# Nanobody edits at the surface of a carboxylate–amine ligase

The target is a carboxylate–amine ligase, or possibly one domain of it.

Target sequence: MKYKLFRSPGDLDKAVRKHELVAVETGKNIDDVADALIRAVRDDLAEMPEYAHCETAAYAPEPVQEHRRVRRYQYEMMGVVYPQYAEKNILIDYGVIEEAE

Starting nanobody, numbered sequentially like the target: QVQLVESGGGSVQAGGSLRLSCAASGSTSGVILYGWYRQAPGKQRELVAAIDDIDYTNYADFVKGRFTISRDNAKNTVYLQMNSLKPEDTAVYYCKAYEPIPPRSPDVYEYWGQGTQVTVSS

Structure prediction before any mutation:
């Protein structure tokens, strides 16, 4: 299985037309690649110049919760940035497309 | 609730080494990230190194190559191995932990240790 990780600019609005491919991981199933996808999200956050010195976190992929599977992602992930002197943490959404090899 | 206790600080000559320990206790299973911070007199507290629950690490530019963060899950302990110490490394070193509340929330509760003094003399 091939797992394509996308950063989804403007995901909070659900009007995303631009997808930035961040990583491609290969494994037997989503659990097999979960740690690699987490590292890829963490690396993506660390490469953003505005967040380069912030602590970050990423959560394991979860299946898209809605019953209608017309969405482009089979899994979703969340990256979090902890700014040192800001009141709010920053949430960055990611999507994962599962493709047969 | 998480309690953090630092140890391993002390005085050392320049070029020396110290190993800091941060023992975590209480309900630690929800902690996703541990970090070491330092604060010298008259300066702001700054990140030194961090490690997450899958051993992803990051380091401040000024300490990369000299310090190594690690953890031992069996002992609930995070370590900072500090080598090639310089007088400018003199500071109080703090351990910090992040726990999302509720789980997977972008919002976290932050836990701090009391700090341990590191003094590096010429």
């Amino acid at each position: 299985m091939k797992y394509k990780l996308f950063r989804s600019p403007g995901d909070l609005d659900k009007a995303v037309r631009k997808h930035e491919l961040v990583a491609v991981e290969t494994g037997k199933n989503i659990d097999d690649v979960a740690d690699a996808l987490i590292r890829a999200v963490r690396d993506d956050l660390a490469e953003m110049p505005e967040y380069a010195h912030c602590e970050t976190a990423a959560y394991a992929p979860e299946p898209v919760q809605e019953h209608r599977r017309v969405r482009r992602y089979q899994y979703e992930m969340m990256g979090v940035v902890y700014p040192q002197y800001a009141e709010k943490n920053i949430l960055i959404d990611y999507g994962v497309i599962e493709e047969a090899e | 609730q998480v309690q953090l206790v630092e140890s391993g600080g002390g005085s050392v000559q320049a070029g020396g080494s110290l190993r800091l320990s941060c023992a975590a206790s209480g309900s630690t299973s929800g902690v996703i990230l541990y970090g070491w911070y330092r604060q010298a007199p008259g300066k702001q507290r700054e990140l030194v190194a961090a490690i997450d629950d899958i051993d992803y690490t990051n380091y401040a530019d000024f300490v990369k190559g000299r310090f190594t963060i690690s953890r031992d899950n069996a002992k609930n302990t995070v370590y900072l191995q500090m080598n090639s110490l310089k007088p400018e490394d003199t500071a109080v070193y703090y351990c910090k932990a992040y726990e999302p509340i509720p789980p997977r929330s972008p919002d976290v509760y932050e836990y701090w240790g009391q700090g341990t003094q590191v003094t590096v003399s010429s």

All structures and effects described here come from computational prediction, and none has been confirmed by experiment.

## The binding loops and the target helix

Round 1 introduces L33D/I54G, and predicted affinity falls sharply relative to the starting design, the first reference. There, L33 in CDR1 rests against target E55, and I54 in CDR2 against D35, I38 and R39 of a target helix. The variant has no reliable pose. Aspartate may repel the glutamate, while glycine removes the side chain that covered the helix.

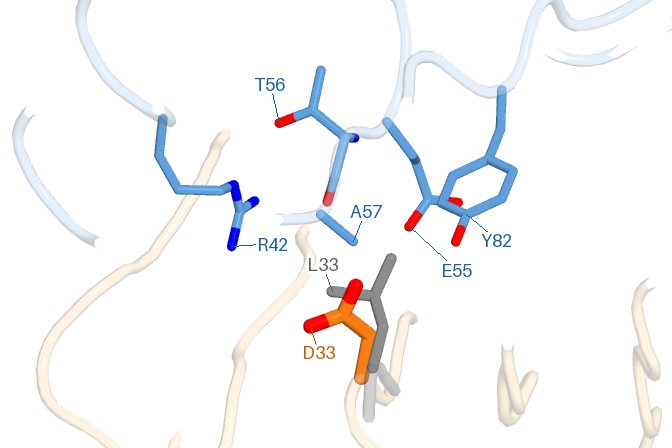
L33D overlaid on the reference pose near target E55 and Y82, with the old side chain gray, the new one orange and target residues blue. Each close-up shows one of several predicted models, with close polar atoms joined by dashes; the description keeps to bonds found in a majority of the models.

In round 2, D52W/S105I is computed to be strongly unfavorable. Binder D52 in CDR2 forms a salt bridge with target R42, and the backbone of S105 in CDR3 hydrogen-bonds to target Y59. The variant cannot be placed with confidence. Tryptophan gives up the charge pairing and adds bulk, a plausible cause, although isoleucine may contribute.

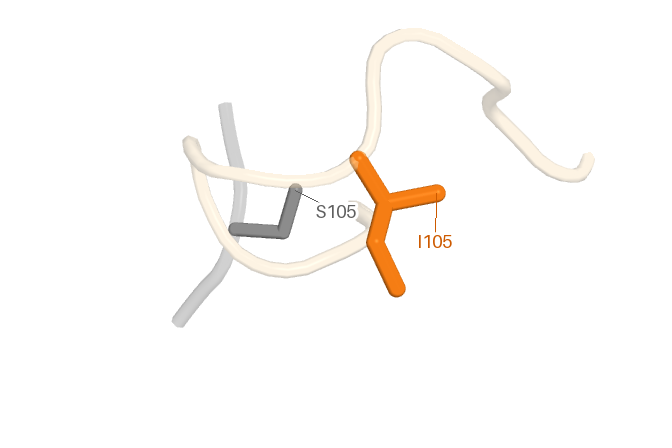
S105I overlaid on the reference pose, with no target residue near enough to draw.

The Y56Q/D107T variant of round 3 is a much poorer predicted binder. In the reference, Y56 of CDR2 lies across target R39, R42 and D43 and hydrogen-bonds to D43, whereas D107 of CDR3 only grazes target N89. The new pose is uncertain, but the loss of the broad aromatic ring seems the likelier problem.

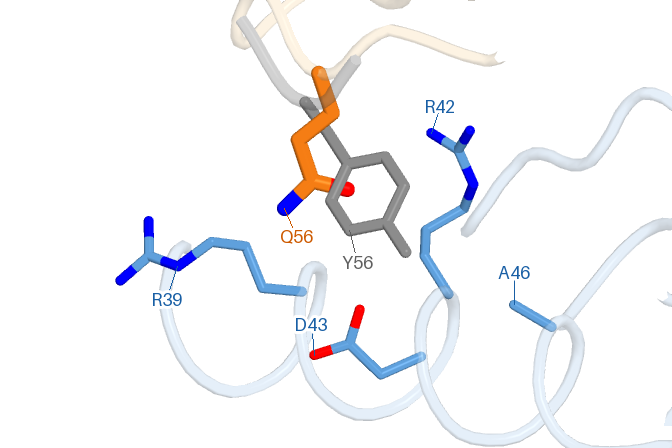
Y56Q beside target R39, R42, D43 and A46.

With I32N/Y98F in round 4, predicted affinity falls. I32 of CDR1 contacts target Y59, while Y98 of CDR3 sits against target E55 and Y82 and hydrogen-bonds to E55. Asparagine is less suited to an aromatic neighbor and phenylalanine lacks the hydroxyl, but with no dependable pose, neither can be singled out.

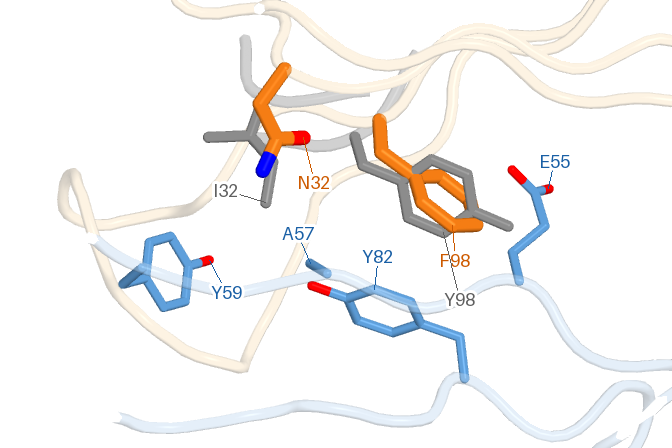
I32N/Y98F with target E55, A57, Y59 and Y82.

## CDR3 and the CDR2 contacts

Round 5 tests D55S/P106V, which is computed to be favorable. Binder position 55 in CDR2 has no lasting target contact before or after. In CDR3, V106 keeps the proline's contacts with target V80 and L91 and its backbone hydrogen bond to N89, and now also touches M78 and N89. A branched nonpolar side chain plausibly suits this hydrophobic strand surface, though removing the charge at 55 could also matter. This variant becomes the reference.

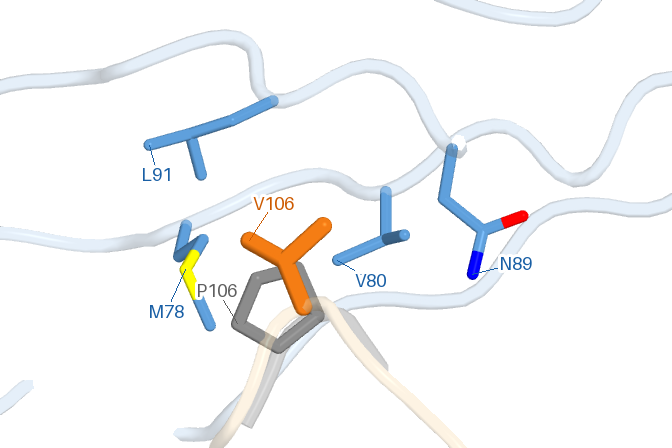
P106V among target M78, V80, N89 and L91.

Y56M/P103R, in round 6, gives a far poorer predicted binder with no settled pose. P103 in CDR3 has no regular target contact to lose. Binder Y56, however, covers target R39 and R42 and hydrogen-bonds to D43, and methionine offers neither its flat ring nor its hydroxyl.

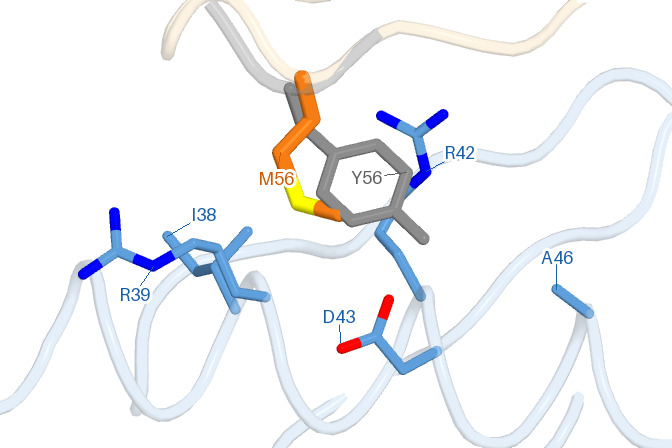
Y56M beside target I38, R39, R42 and D43.

Round 7 combines D52Q/P103R, and predicted affinity drops steeply. The binding geometry is again unresolved. Glutamine can hydrogen-bond but cannot replace the salt bridge from binder D52 to target R42. Because this round and the previous one share P103R, the arginine also remains a possible cause.

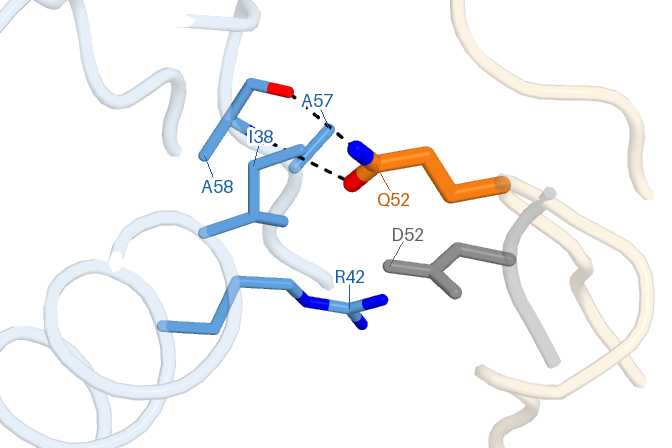
D52Q near target I38, R42 and A57.

In round 8, Y98F/D107T is computed to be very unfavorable and yields no trustworthy pose. In this reference, binder Y98 touches target E55 and Y82 without the earlier hydrogen bond, and binder D107 remains marginal to target N89. These contacts do not explain so large a loss.

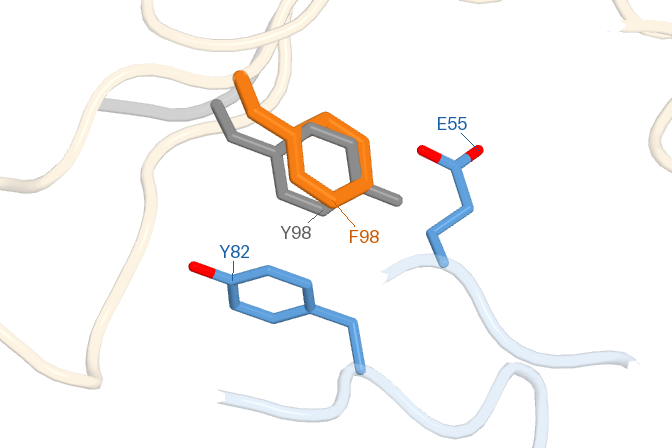
Y98F beside target E55 and Y82.

Predicted affinity falls heavily with Y34H/Y56M in round 9, and the pose is uncertain. Y34 of CDR1 has no consistent target contact, although it could support the loop. Every replacement of binder Y56 has accompanied a large loss, which suggests that its fit against target R39, R42 and D43 matters.

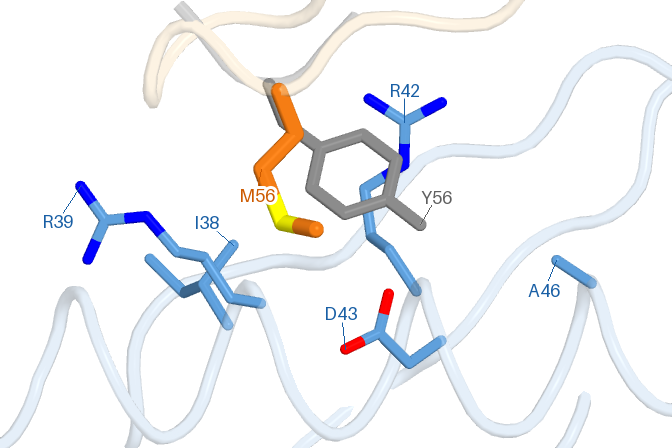
Y56M overlaid on the reference pose near target R39, R42 and D43.

Round 10 brings I54L/R104Q, a much poorer predicted binder that cannot be positioned reliably. R104 in CDR3 lies against target Y59 and E62, forms a salt bridge with E62 and hydrogen-bonds to the backbone of A60. Glutamine is shorter and uncharged, so it probably cannot reproduce this network. Leucine may also fit target D35, I38 and R39 less well than binder I54 does.

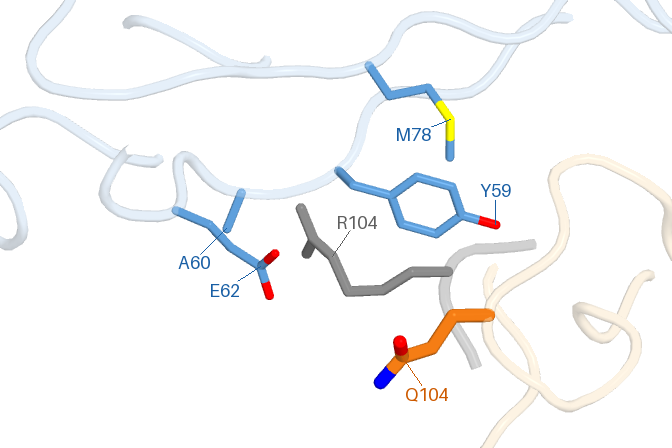
R104Q overlaid on the reference pose near target Y59, A60 and E62.

## Around target E55 and E62

In round 11, G35T/P102R makes predicted affinity rise. G35 in CDR1 has no stable target contact, whereas threonine reaches target E55 and may fill space that glycine leaves empty. CDR3 position 102 stays out of regular contact, and elsewhere binder N58 gains a hydrogen bond to target R42. Threonine offers the more direct explanation, but it is not tested alone. Both edits pass into the reference.

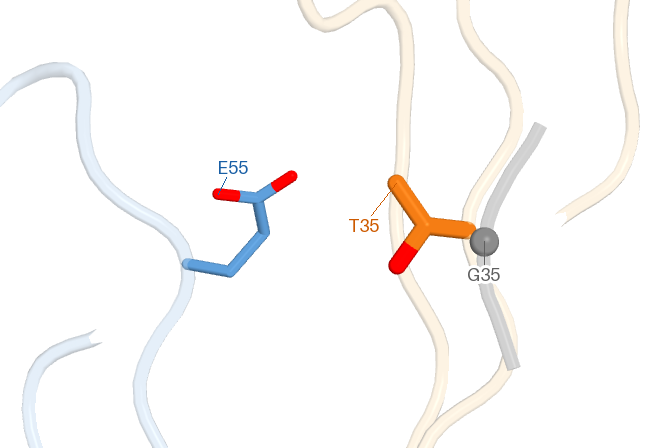
G35T next to target E55.

Y98H/P103R follows in round 12 and yields a better predicted binder. Binder Y98 by now touches only target Y82, while the smaller histidine contacts both Y82 and E55. Binder R103 forms a salt bridge with target E62, which proline could not. Target E55 also gains a hydrogen bond from binder T35 and a salt bridge from binder K96.

The gain plausibly reflects better pairing of both target glutamates. P103R is evidently tolerated here, so the losses in rounds 6 and 7 may stem from its partner edits or from the earlier background. This design is the new reference.

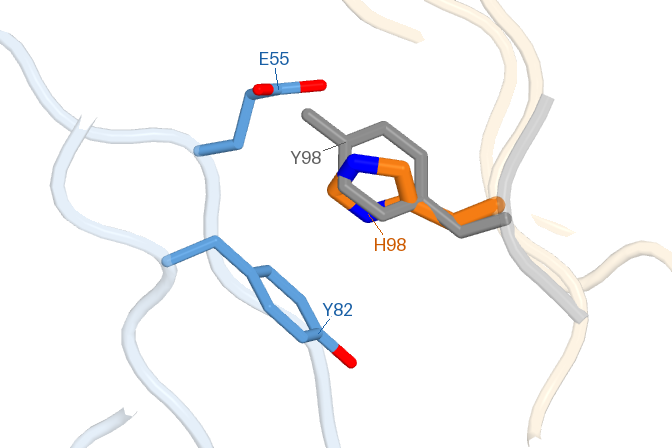
Y98H with target E55 and Y82.

Round 13 tests H98K/S105R, which is computed to be strongly unfavorable. Binder K98 retains the contacts with target E55 and Y82 and adds a salt bridge to E55. Binder R105 keeps the backbone hydrogen bond to target Y59, and binder V106 regains contact with target V80. However, binder E110 now lies close to target E55, and repulsion between them may account for part of the loss. An added salt bridge does not guarantee a better interface.

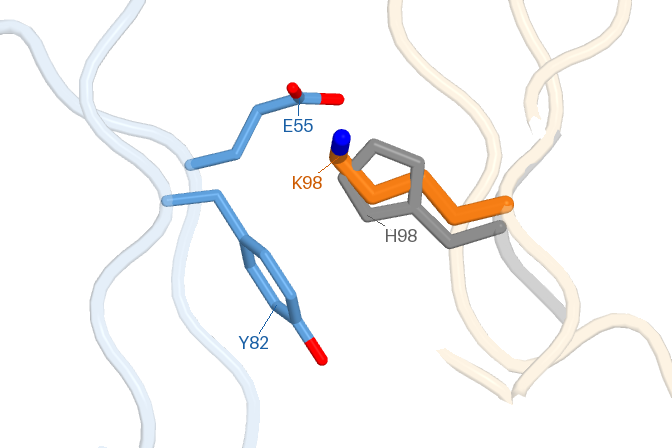
H98K with target E55 and Y82.

With H98I/V106P in round 14, predicted affinity is essentially unchanged, and the reference stands. Binder I98 keeps target Y82 but loses E55. Proline at 106 preserves the backbone hydrogen bond to target N89 and contacts V80 and L91, where valine contacts N89 and L91. Either both edits are tolerated or their effects cancel. Position 98 therefore does not appear to require an aromatic or polar side chain.

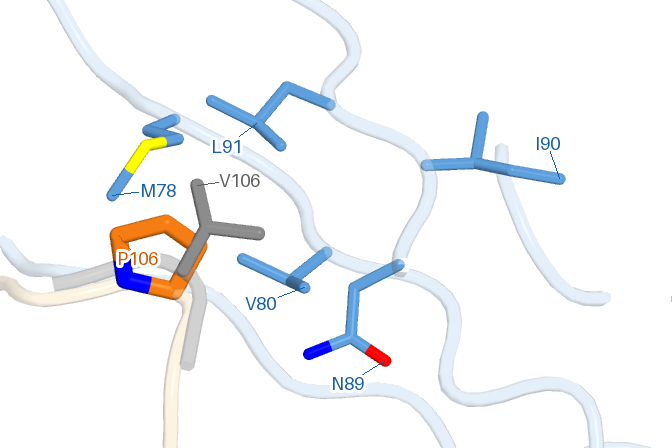
V106P among target M78, V80, N89 and L91.

## Target R42 and the surface near L91

The D52L/V106A variant of round 15 is a far poorer predicted binder, without a dependable pose. Leucine cannot maintain the salt bridge from binder D52 to target R42. Alanine could in principle keep the backbone bond to target N89, but offers less surface to L91 than valine does. Either change could contribute.

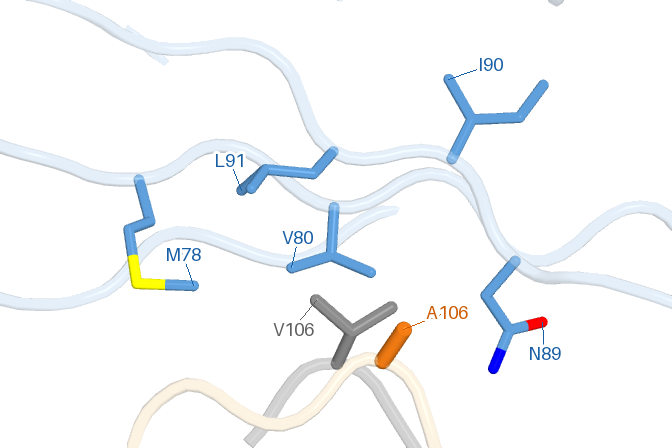
V106A overlaid on the reference pose near target V80, N89 and L91.

In round 16, D52Y/D107L is computed to be highly unfavorable, and no convincing pose emerges. Binder D107 has only a glancing contact with target N89, while D52 both touches and pairs with target R42. Tryptophan, glutamine, leucine and tyrosine at 52 have all accompanied large losses. Their shared lack of negative charge is a likely reason, although each is also larger than aspartate.

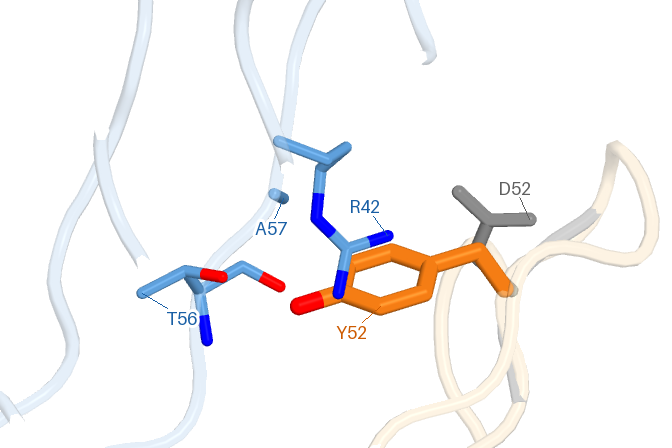
D52Y overlaid on the reference pose near target R42, T56 and A57.

Round 17 introduces V31I/V106P, and predicted affinity falls sharply. CDR1 position 31 has no lasting target contact in either form, and binder P106 still touches target L91 and hydrogen-bonds to N89 through its backbone. The pose nevertheless shifts. Binder I32 gains contact with target A57, and binder I101 displaces P100 as a partner of target Y59. Hydrogen bonds are lost from the backbone of binder R45 to target Q84, and from binder Y56 to the backbone of target D43. Since V106P appears without harm in round 14, V31I or the combination may be responsible, but the local contacts do not show how.

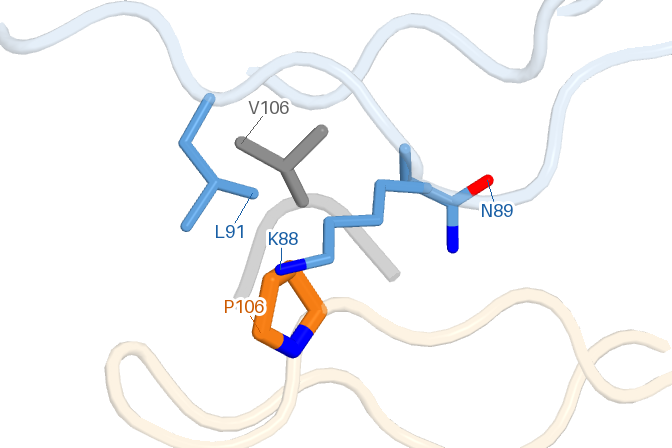
V106P near target K88, N89 and L91, with the reference binder overlaid on the new pose.

## What the target asks of a binder

The best design is that of round 12, carrying G35T/D55S/Y98H/P102R/P103R/P106V. It is a far better predicted binder than the starting nanobody, and its interface is modelled with confidence.

Final sequence: QVQLVESGGGSVQAGGSLRLSCAASGSTSGVILYTWYRQAPGKQRELVAAIDDISYTNYADFVKGRFTISRDNAKNTVYLQMNSLKPEDTAVYYCKAHEPIRRRSVDVYEYWGQGTQVTVSS

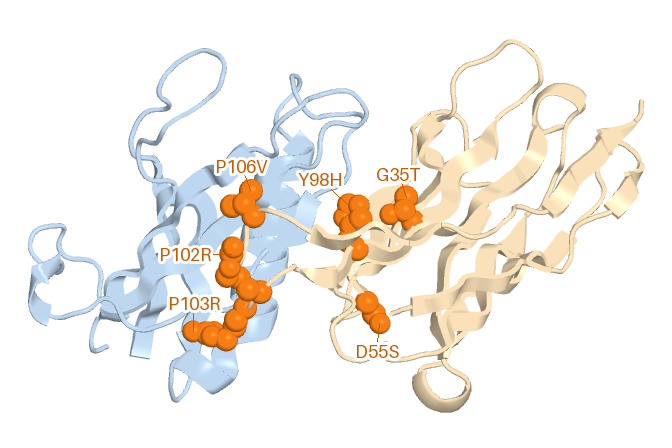
The final complex, with the target pale blue, the binder pale orange and side chains that differ from the start as orange spheres.

Because all edits come in pairs, preferences at single positions remain inferences. On the target helix, the predictions favor a small acidic side chain at binder 52 opposite R42, tyrosine at 56 across R39, R42 and D43, and isoleucine at 54 against I38.

Around target E55, they favor a mixed enclosure: binder L33 and framework L47 provide nonpolar contact, T35 and framework Y37 provide hydrogen bonds, and K96 supplies the opposite charge. Histidine at binder 98 bridges target E55 and Y82, with isoleucine apparently tolerated. Further along CDR3, the predictions favor arginines at 103 and 104 facing target E62, and a compact nonpolar residue such as valine at 106 against target L91.

They weigh against removing the charge at binder 52 or 104, replacing the tyrosine at 56, and bringing acidic side chains near target E55. Even conservative substitutions warrant caution, since those at binder 31, 54 and 98 each appear in variants with large predicted losses.